Fitting an antibody to a helix and loop of a PepSY domain

A surface that mixes hydrophobic side chains with acidic ones poses a chemical problem: a binder must cover the former without stripping water from the latter and leaving them unpartnered. The site studied here, on a PepSY domain-containing protein from a Chloroflexota bacterium, was such a surface. All structures and binding effects described here were computed, and none was measured.

Target sequence: MLTVDEARNVAEVFLQDKYYNSKIHFLNNRLITRNNAQIYELHGAMNMRSHGVFDRFIIDKAANKYLFRIEIDAKEGYVVNYELT

Starting antibody Fv: VH: EVQLVESGAEVKKPGSSVKVSCKASGGLSKSDIITWVRQAPGQGLEWVGGFILLFRRPNYAQKFQGRVTITADESTSTAYMELTSLTSEDTAVYYCARALVYGVRILDPWGQGTLVTVSS VL: DIQLTQSPSSLSASVGDRVTITCQASQDISNFLNWYQQKPGKAPNLLIYDASSLHTGVPSRFRGSGSGTDFTFTISSLQPEDIATYYCQQESNYRYTFGQGTRLEIK

Backbone model:
Amino acid sequence: MLTVDEARNVAEVFLQDKYYNSKIHFLNNRLITRNNAQIYELHGAMNMRSHGVFDRFIIDKAANKYLFRIEIDAKEGYVVNYELT
Amino acid sequence: EVQLVESGAEVKKPGSSVKVSCKASGGLSKSDIITWVRQAPGQGLEWVGGFILLFRRPNYAQKFQGRVTITADESTSTAYMELTSLTSEDTAVYYCARALVYGVRILDPWGQGTLVTVSS
Amino acid sequence: DIQLTQSPSSLSASVGDRVTITCQASQDISNFLNWYQQKPGKAPNLLIYDASSLHTGVPSRFRGSGSGTDFTFTISSLQPEDIATYYCQQESNYRYTFGQGTRLEIK
């Protein structure tokens, strides 16, 4: 069974793979049971920055911020579901 | 597109060791699992083990526990499988394959395979 | 360890035939079963994942079904290029299991 730290790590790489250059910040978590499966429900914030910031104009002054909820199967470690708001 | 390129064929004597490499052309990331599957001539697919990059954790089939070591080096985008105490029963094509830590655990893509021949 | 048993081990069929291969798991694996095709001298290629989902680019004549312990793989109309060995595969807790394979030949 995954630890909560392992579940956060899975969620982070999943979100970073989907949202290039995203910055992930976890806020809270809980372990829930649904249909006899244990699930880590993880909540946090995701900041998306302007793509390609390698020069002096690196500032994303209007960075898009999202709240996320992501569910990780506690036994298998796969993403069950996720939502951004 | 990611491609997996394996090291060349090897001929080994019984009792020796072999180390097969698997280079990911598109890079190796923390979301990757590199898995090793072998196939003896005329036989089916047999899972040897894998390496979960995110957790820096190897996982070995029970049959190979104690004889196999699987590692990965993100800086060179290369995974390795070392098998020791070789016998003729270890003659096989050794494939590496990739899975994602968070997704459906399919094996895609596969390397081209490395033939390891163990003979006296 | 979960075991996968395929049936039949080999079969011979004519172009246009319907081909059916079964895979039985030693315990309930929900729908976490995948199907691969391997042509001689080549690495396996994914056809079907999660029992019934067709992988991108795979022809619609390939189908999968089942859940729990009993799974079926079907080719609705056999084509000459379908000569291959077919494997079922499952993964649980980062451990992989393959069926023993089904060798398909054209008469």
């Amino acid at each position: 069974m995954l630890t909560v730290d392992e579940a956060r790590n899975v969620a982070e790489v999943f979100l970073q793979d989907k949202y290039y250059n995203s910055k992930i910040h976890f806020l809270n978590n809980r372990l829930i049971t649904r249909n006899n499966a244990q699930i880590y429900e993880l909540h946090g914030a995701m900041n998306m920055r302007s793509h390609g910031v390698f020069d002096r104009f690196i500032i994303d002054k209007a960075a898009n911020k999202y709240l996320f909820r992501i569910e990780i199967d506690a036994k298998e470690g796969y993403v069950v579901n996720y939502e951004l708001t | 597109e990611v491609q997996l390129v394996e090291s060349g064929a090897e001929v080994k004597k019984p009792g020796s060791s072999v180390k097969v490499s698997c280079k990911a052309s598109g890079g190796l990331s923390k979301s990757d699992i590199i898995t090793w599957v072998r196939q003896a001539p005329g036989q089916g697919l047999e899972w040897v083990g894998g390496f979960i990059l995110l957790f820096r954790r190897p996982n070995y089939a029970q049959k190979f526990q104690g004889r196999v070591t699987i590692t990965a080096d993100e800086s060179t985008s290369t995974a390795y499988m070392e098998l020791t105490s070789l016998t003729s029963e270890d003659t096989a094509v050794y494939y590496c394959a990739r899975a994602l830590v968070y997704g459906v655990r399919i094996l895609d893509p596969w390397g081209q395979g490395t033939l390891v021949t163990v003979s006296s | 360890d979960i075991q996968l048993t395929q049936s039949p081990s080999s079969l011979s069929a004519s172009v246009g035939d319907r081909v059916t291969i079964t895979c039985q798991a030693s315990q309930d694996i929900s729908n976490f079963l995948n199907w691969y095709q391997q042509k001689p001298g080549k690495a396996p290629n994914l056809l079907i994942y999660d029992a019934s989902s067709l992988h991108t680019g795979v022809p619609s004549r390939f189908r999968g079904s089942g859940s729990g312990t009993d799974f079926t793989f079907t080719i609705s109309s056999l084509q000459p290029e379908d000569i291959a060995t077919y494997y079922c595969q499952q993964e649980s807790n980062y451990r992989y299991t393959f069926g023993q394979g089904t060798r398909l030949e054209i008469k």

Residues were numbered sequentially along each chain; antibody residues are marked heavy or light. In the starting model, heavy Ser31, Leu54, Phe55, Arg57 and Tyr102 lay along the target helix spanning Glu6 to Asp17, with Arg57 forming a salt bridge to Glu6. The light chain and heavy Arg105 met the target loop around Glu76 and Tyr78. Each candidate added one mutation to the best design so far and was compared with it.

Leucine in place of light Glu91, in CDR-L3, was expected to improve binding. The glutamate had sat near the target's Glu76, whereas leucine made no steady contact in this model, so relief of like-charge repulsion probably contributed. The mutation was carried forward.

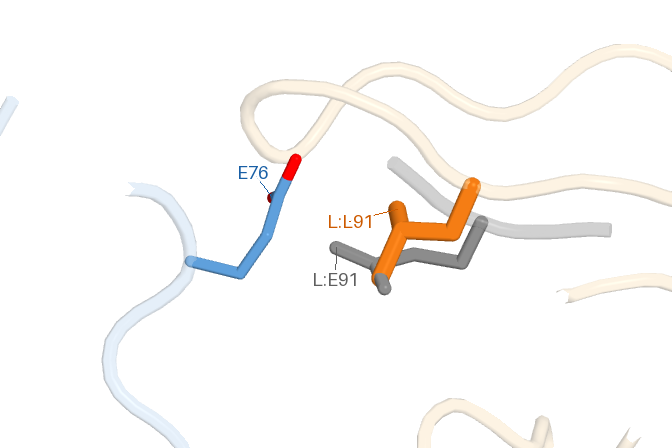
Leucine (orange) in place of light Glu91 (gray), beside target Glu76 (blue). The close-ups each come from a single predicted structure, whose polar contacts are dashed; only those that persist from model to model count as bonds in the text.

Introduced into CDR-H2, isoleucine in place of heavy Leu54 was a predicted setback. Leucine had rested against Asn9, Val10 and Val13 of the target helix. Isoleucine lost Val10, although heavy Ser31 gained contact with Val13. Branching nearer the backbone apparently suited this patch less well.

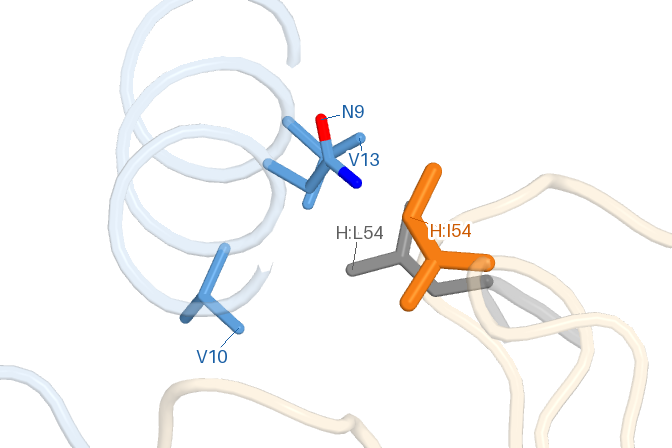
Isoleucine in place of heavy Leu54, with target Asn9, Val10 and Val13.

The candidate with arginine in place of heavy Tyr102, in CDR-H3, lost much of its predicted affinity. Tyrosine had lain against the target's Val13, Phe14 and Asp17, hydrogen-bonded to Asp17, and formed a backbone-to-backbone hydrogen bond with Val79. The arginine variant could not be placed reliably. Its flexible, charged side chain was presumably a poor substitute for a ring, even near an aspartate.

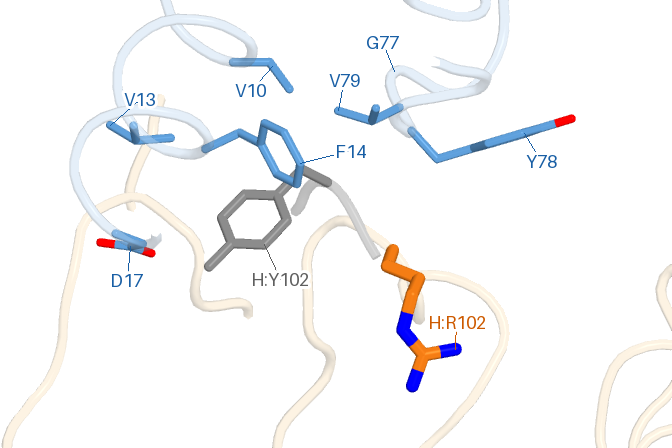
Arginine in place of heavy Tyr102, laid onto the earlier pose, with target Val13, Phe14, Asp17 and Val79.

Against the best design so far, tryptophan in place of heavy Leu54 was predicted to give a far poorer binder. No dependable complex emerged. The indole may have been too bulky for leucine's position against Asn9, Val10 and Val13 of the target.

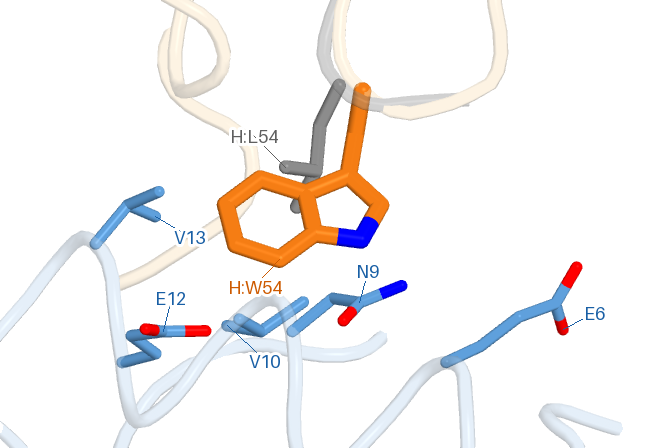
Tryptophan in place of heavy Leu54, laid onto the earlier pose, with target Asn9, Val10 and Val13.

Proline in place of light Ser92, in CDR-L3, was likely neutral for predicted binding. Serine had hydrogen-bonded to the target's Glu76 in the starting model, but by now only grazed Lys75 and Glu76. Proline grazed Glu76 alone, so little seemed to be at stake. The serine was retained.

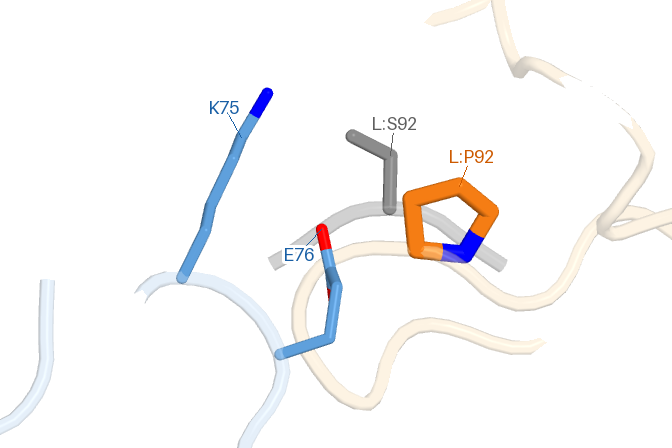
Proline in place of light Ser92, with target Lys75 and Glu76.

Serine in place of heavy Tyr102 was computed to be strongly affinity-lowering, and left the binding mode uncertain. Serine offered a hydroxyl, but was probably too short to bridge to the target's Asp17 or cover Val13 and Phe14 as tyrosine had.

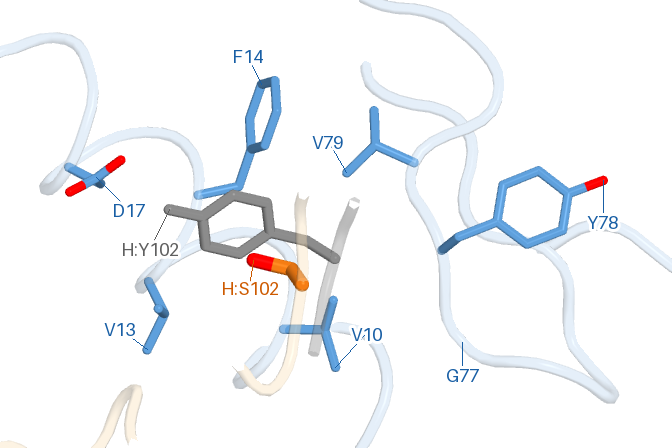
Serine in place of heavy Tyr102, with target Val13, Phe14, Asp17 and Val79.

Methionine in place of heavy Phe55, in CDR-H2, was expected to weaken binding. Both side chains lay against the target's Glu6, so the contacts did not explain the loss. A flat, rigid ring may have fitted better than a flexible chain.

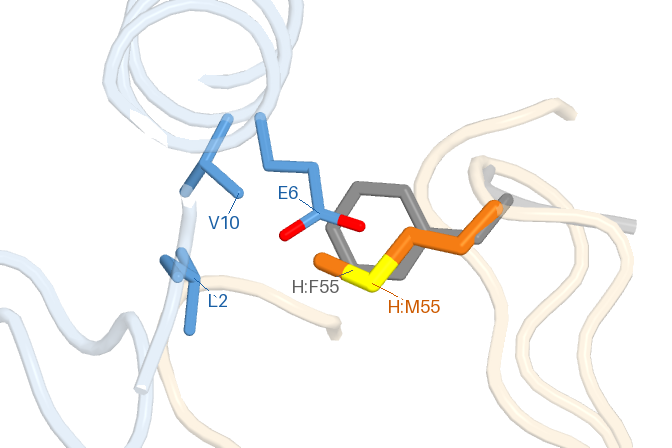
Methionine in place of heavy Phe55, with target Leu2, Glu6 and Val10.

Introduced at the helix face, arginine in place of heavy Leu54 was a large predicted setback. Leucine's packing on the target's Asn9, Val10 and Val13 gave way to an unresolved arrangement. A long, charged side chain was plausibly ill suited to covering two valines.

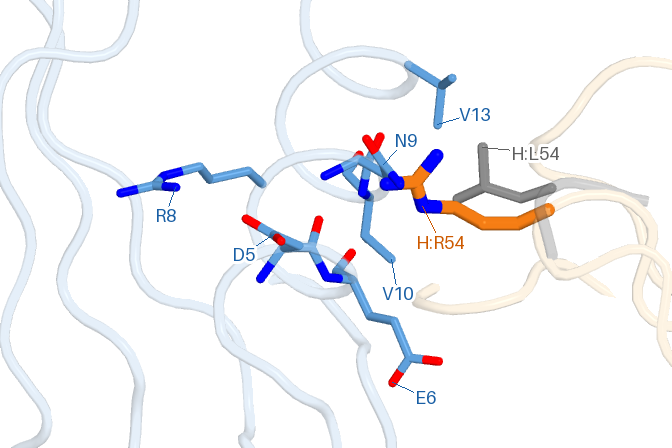
Arginine in place of heavy Leu54, laid onto the earlier pose, with target Asn9, Val10 and Val13.

The candidate with leucine in place of heavy Phe55 lost predicted affinity sharply. Phenylalanine had rested on the target's Glu6, while the leucine variant found no convincing orientation. Together with methionine, this suggested that hydrophobicity alone did not replace the ring.

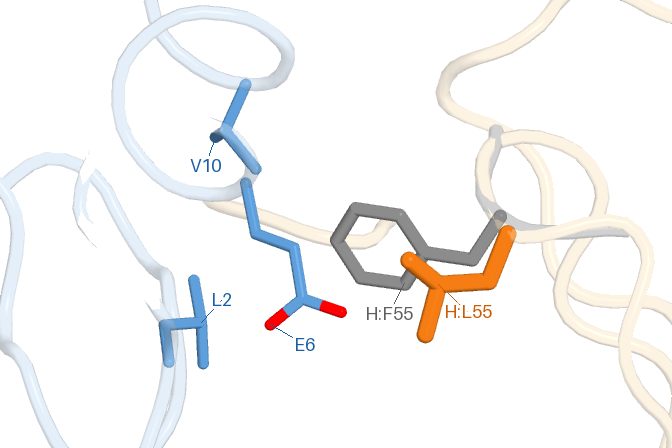
Leucine in place of heavy Phe55, laid onto the earlier pose, with target Leu2, Glu6 and Val10.

Against the best design so far, isoleucine in place of light Tyr94, in CDR-L3, was predicted to leave a much weaker binder. Tyrosine had hydrogen-bonded to the backbone of the target's Glu76, which an isoleucine side chain cannot do. With no trustworthy model of the variant complex, the roles of hydroxyl and ring could not be separated.

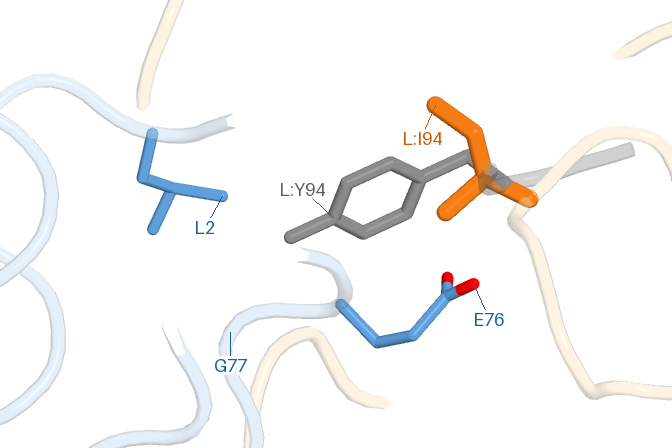
Isoleucine in place of light Tyr94, laid onto the earlier pose, with target Leu2, Glu76 and Gly77.

Proline in place of heavy Tyr102 was likely a severe setback, yielding no well-defined complex in the prediction. It removed the phenol that had met the target's Val13, Phe14 and Asp17. Its constrained backbone, lacking an amide hydrogen, may also have disturbed the pairing with Val79.

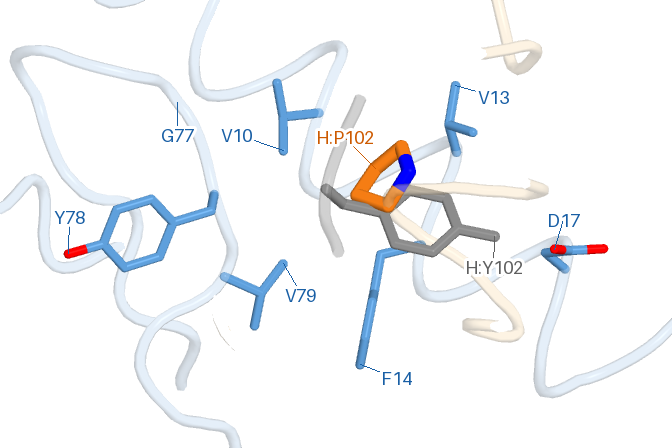
Proline in place of heavy Tyr102, with target Val13, Phe14, Asp17 and Val79.

Asparagine in place of heavy Gly103, in CDR-H3, was computed to be affinity-enhancing. Both residues only brushed the target's Tyr78, although light Tyr94 gained packing against Glu76. The benefit may have been indirect, perhaps through a less flexible loop beside heavy Tyr102. This mutation joined light Leu91 in the best design so far.

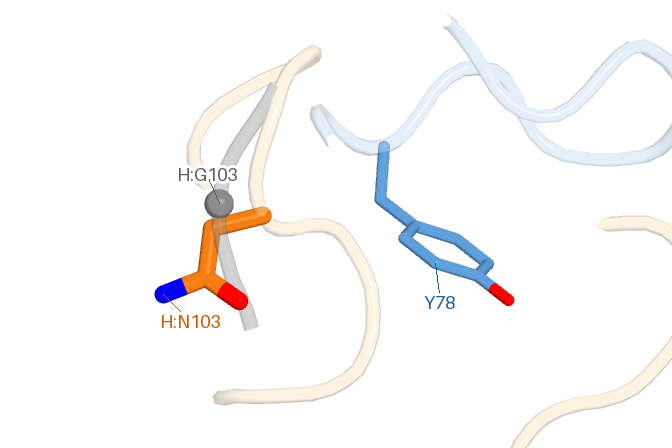
Asparagine in place of heavy Gly103, with target Tyr78.

Valine in place of heavy Ala99, in CDR-H3, was expected to weaken binding. Neither residue held a steady contact with the target, and light Tyr94 even gained a backbone hydrogen bond to Glu76. The contacts left the loss unexplained, though extra bulk may have shifted the base of the loop.

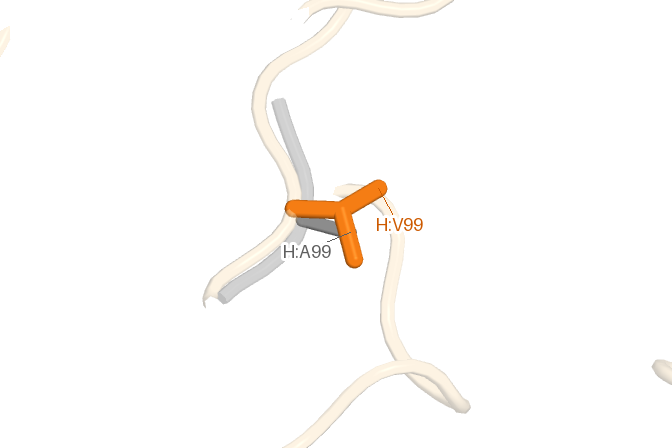
Valine in place of heavy Ala99, with no target residue close enough to be drawn.

Introduced into this binder, phenylalanine in place of heavy Tyr102 was a major predicted setback. It kept the packing on the target's Val13, Phe14 and Asp17 and the backbone bond to Val79, but lost the hydrogen bond to Asp17, as did heavy Ser31. New contacts from heavy Ser31 to Val13, light Phe32 to Tyr78 and light Ser92 to Lys75 did not compensate. Since only a hydroxyl had been removed, the likely cost was covering a carboxylate without supplying a partner.

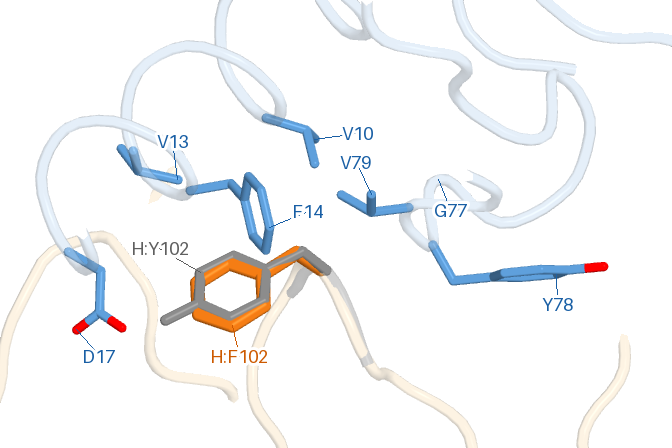
Phenylalanine in place of heavy Tyr102, with target Val13, Phe14, Asp17 and Val79.

The candidate with tyrosine in place of light Asn93, in CDR-L3, lost predicted affinity. It kept the residue's backbone hydrogen bond to the target's Glu76 and added packing on Met1, while light Phe32 gained contact with Tyr78. Light Tyr94, however, no longer lay against Glu76, which may have outweighed these additions.

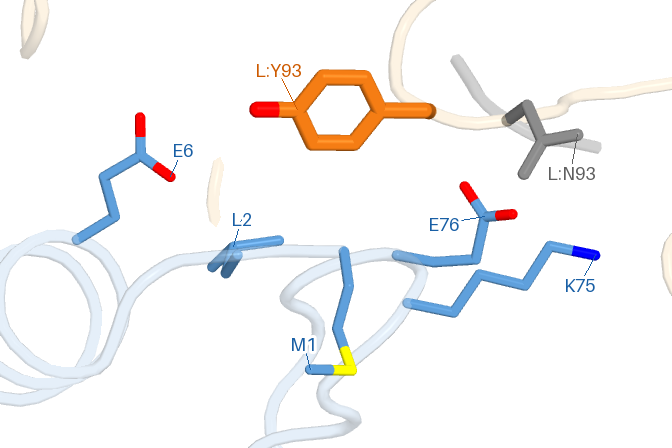
Tyrosine in place of light Asn93, with target Met1, Lys75 and Glu76.

Against the best design so far, alanine in place of light Leu91 was predicted to give a far poorer binder. Leucine by then rested against the target's Glu76, whereas alanine made no steady contact. Heavy Arg105 also lost its packing on Tyr78, light Asn93 its backbone bond to Glu76, and light Tyr94 its contact with Leu2. Absence of charge was thus insufficient; leucine's bulk seemed to support the surrounding interface.

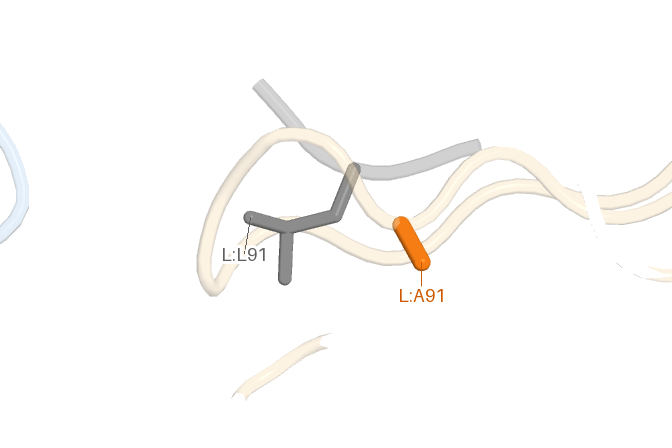
Alanine in place of light Leu91, with the old binder laid onto the new pose and no target residue close enough to be drawn.

The best design overall carried leucine in place of light Glu91 and asparagine in place of heavy Gly103. It was predicted to bind far better than the starting antibody, through a confidently modelled interface.

Final design: VH: EVQLVESGAEVKKPGSSVKVSCKASGGLSKSDIITWVRQAPGQGLEWVGGFILLFRRPNYAQKFQGRVTITADESTSTAYMELTSLTSEDTAVYYCARALVYNVRILDPWGQGTLVTVSS VL: DIQLTQSPSSLSASVGDRVTITCQASQDISNFLNWYQQKPGKAPNLLIYDASSLHTGVPSRFRGSGSGTDFTFTISSLQPEDIATYYCQQLSNYRYTFGQGTRLEIK

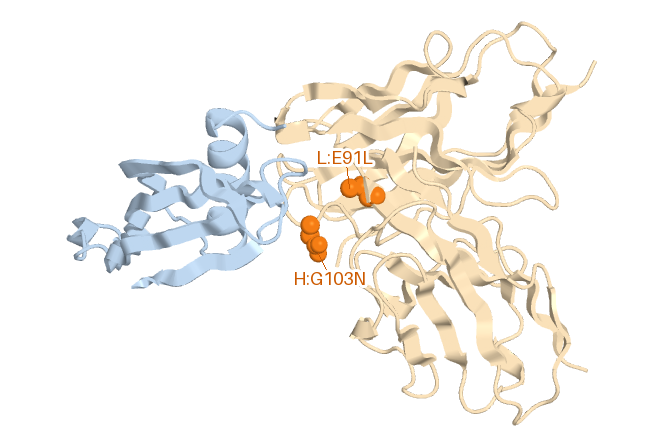
The final complex, with the target pale blue, the binder pale orange and the side chains that differ from the start as orange spheres.

Along the target helix, the predictions favored tyrosine at heavy 102, its ring covering Val13 and Phe14, its hydroxyl meeting Asp17 and its backbone pairing with Val79. They favored leucine at heavy 54 over Asn9, Val10 and Val13, and an aromatic ring at heavy 55 against Glu6 and Val10. Heavy Ser31 and Arg57 supplied partners for Asp17 and Glu6, while heavy Val101 and Arg105 covered Val10 and Tyr78, though none of these four was varied.

Around the target's Glu76, the predictions favored a sizeable, uncharged side chain at light 91, asparagine over tyrosine at light 93, and tyrosine at light 94 to bond with the target backbone. Light 92 tolerated proline, and within CDR-H3 asparagine was preferred at heavy 103 and alanine at heavy 99. The features they disfavored were negative charge or a very small residue at light 91, extra bulk, charge or branching near the backbone at heavy 54, loss of the rings at heavy 55 and light 94, and any side chain at heavy 102 that left Asp17 without its hydrogen bond.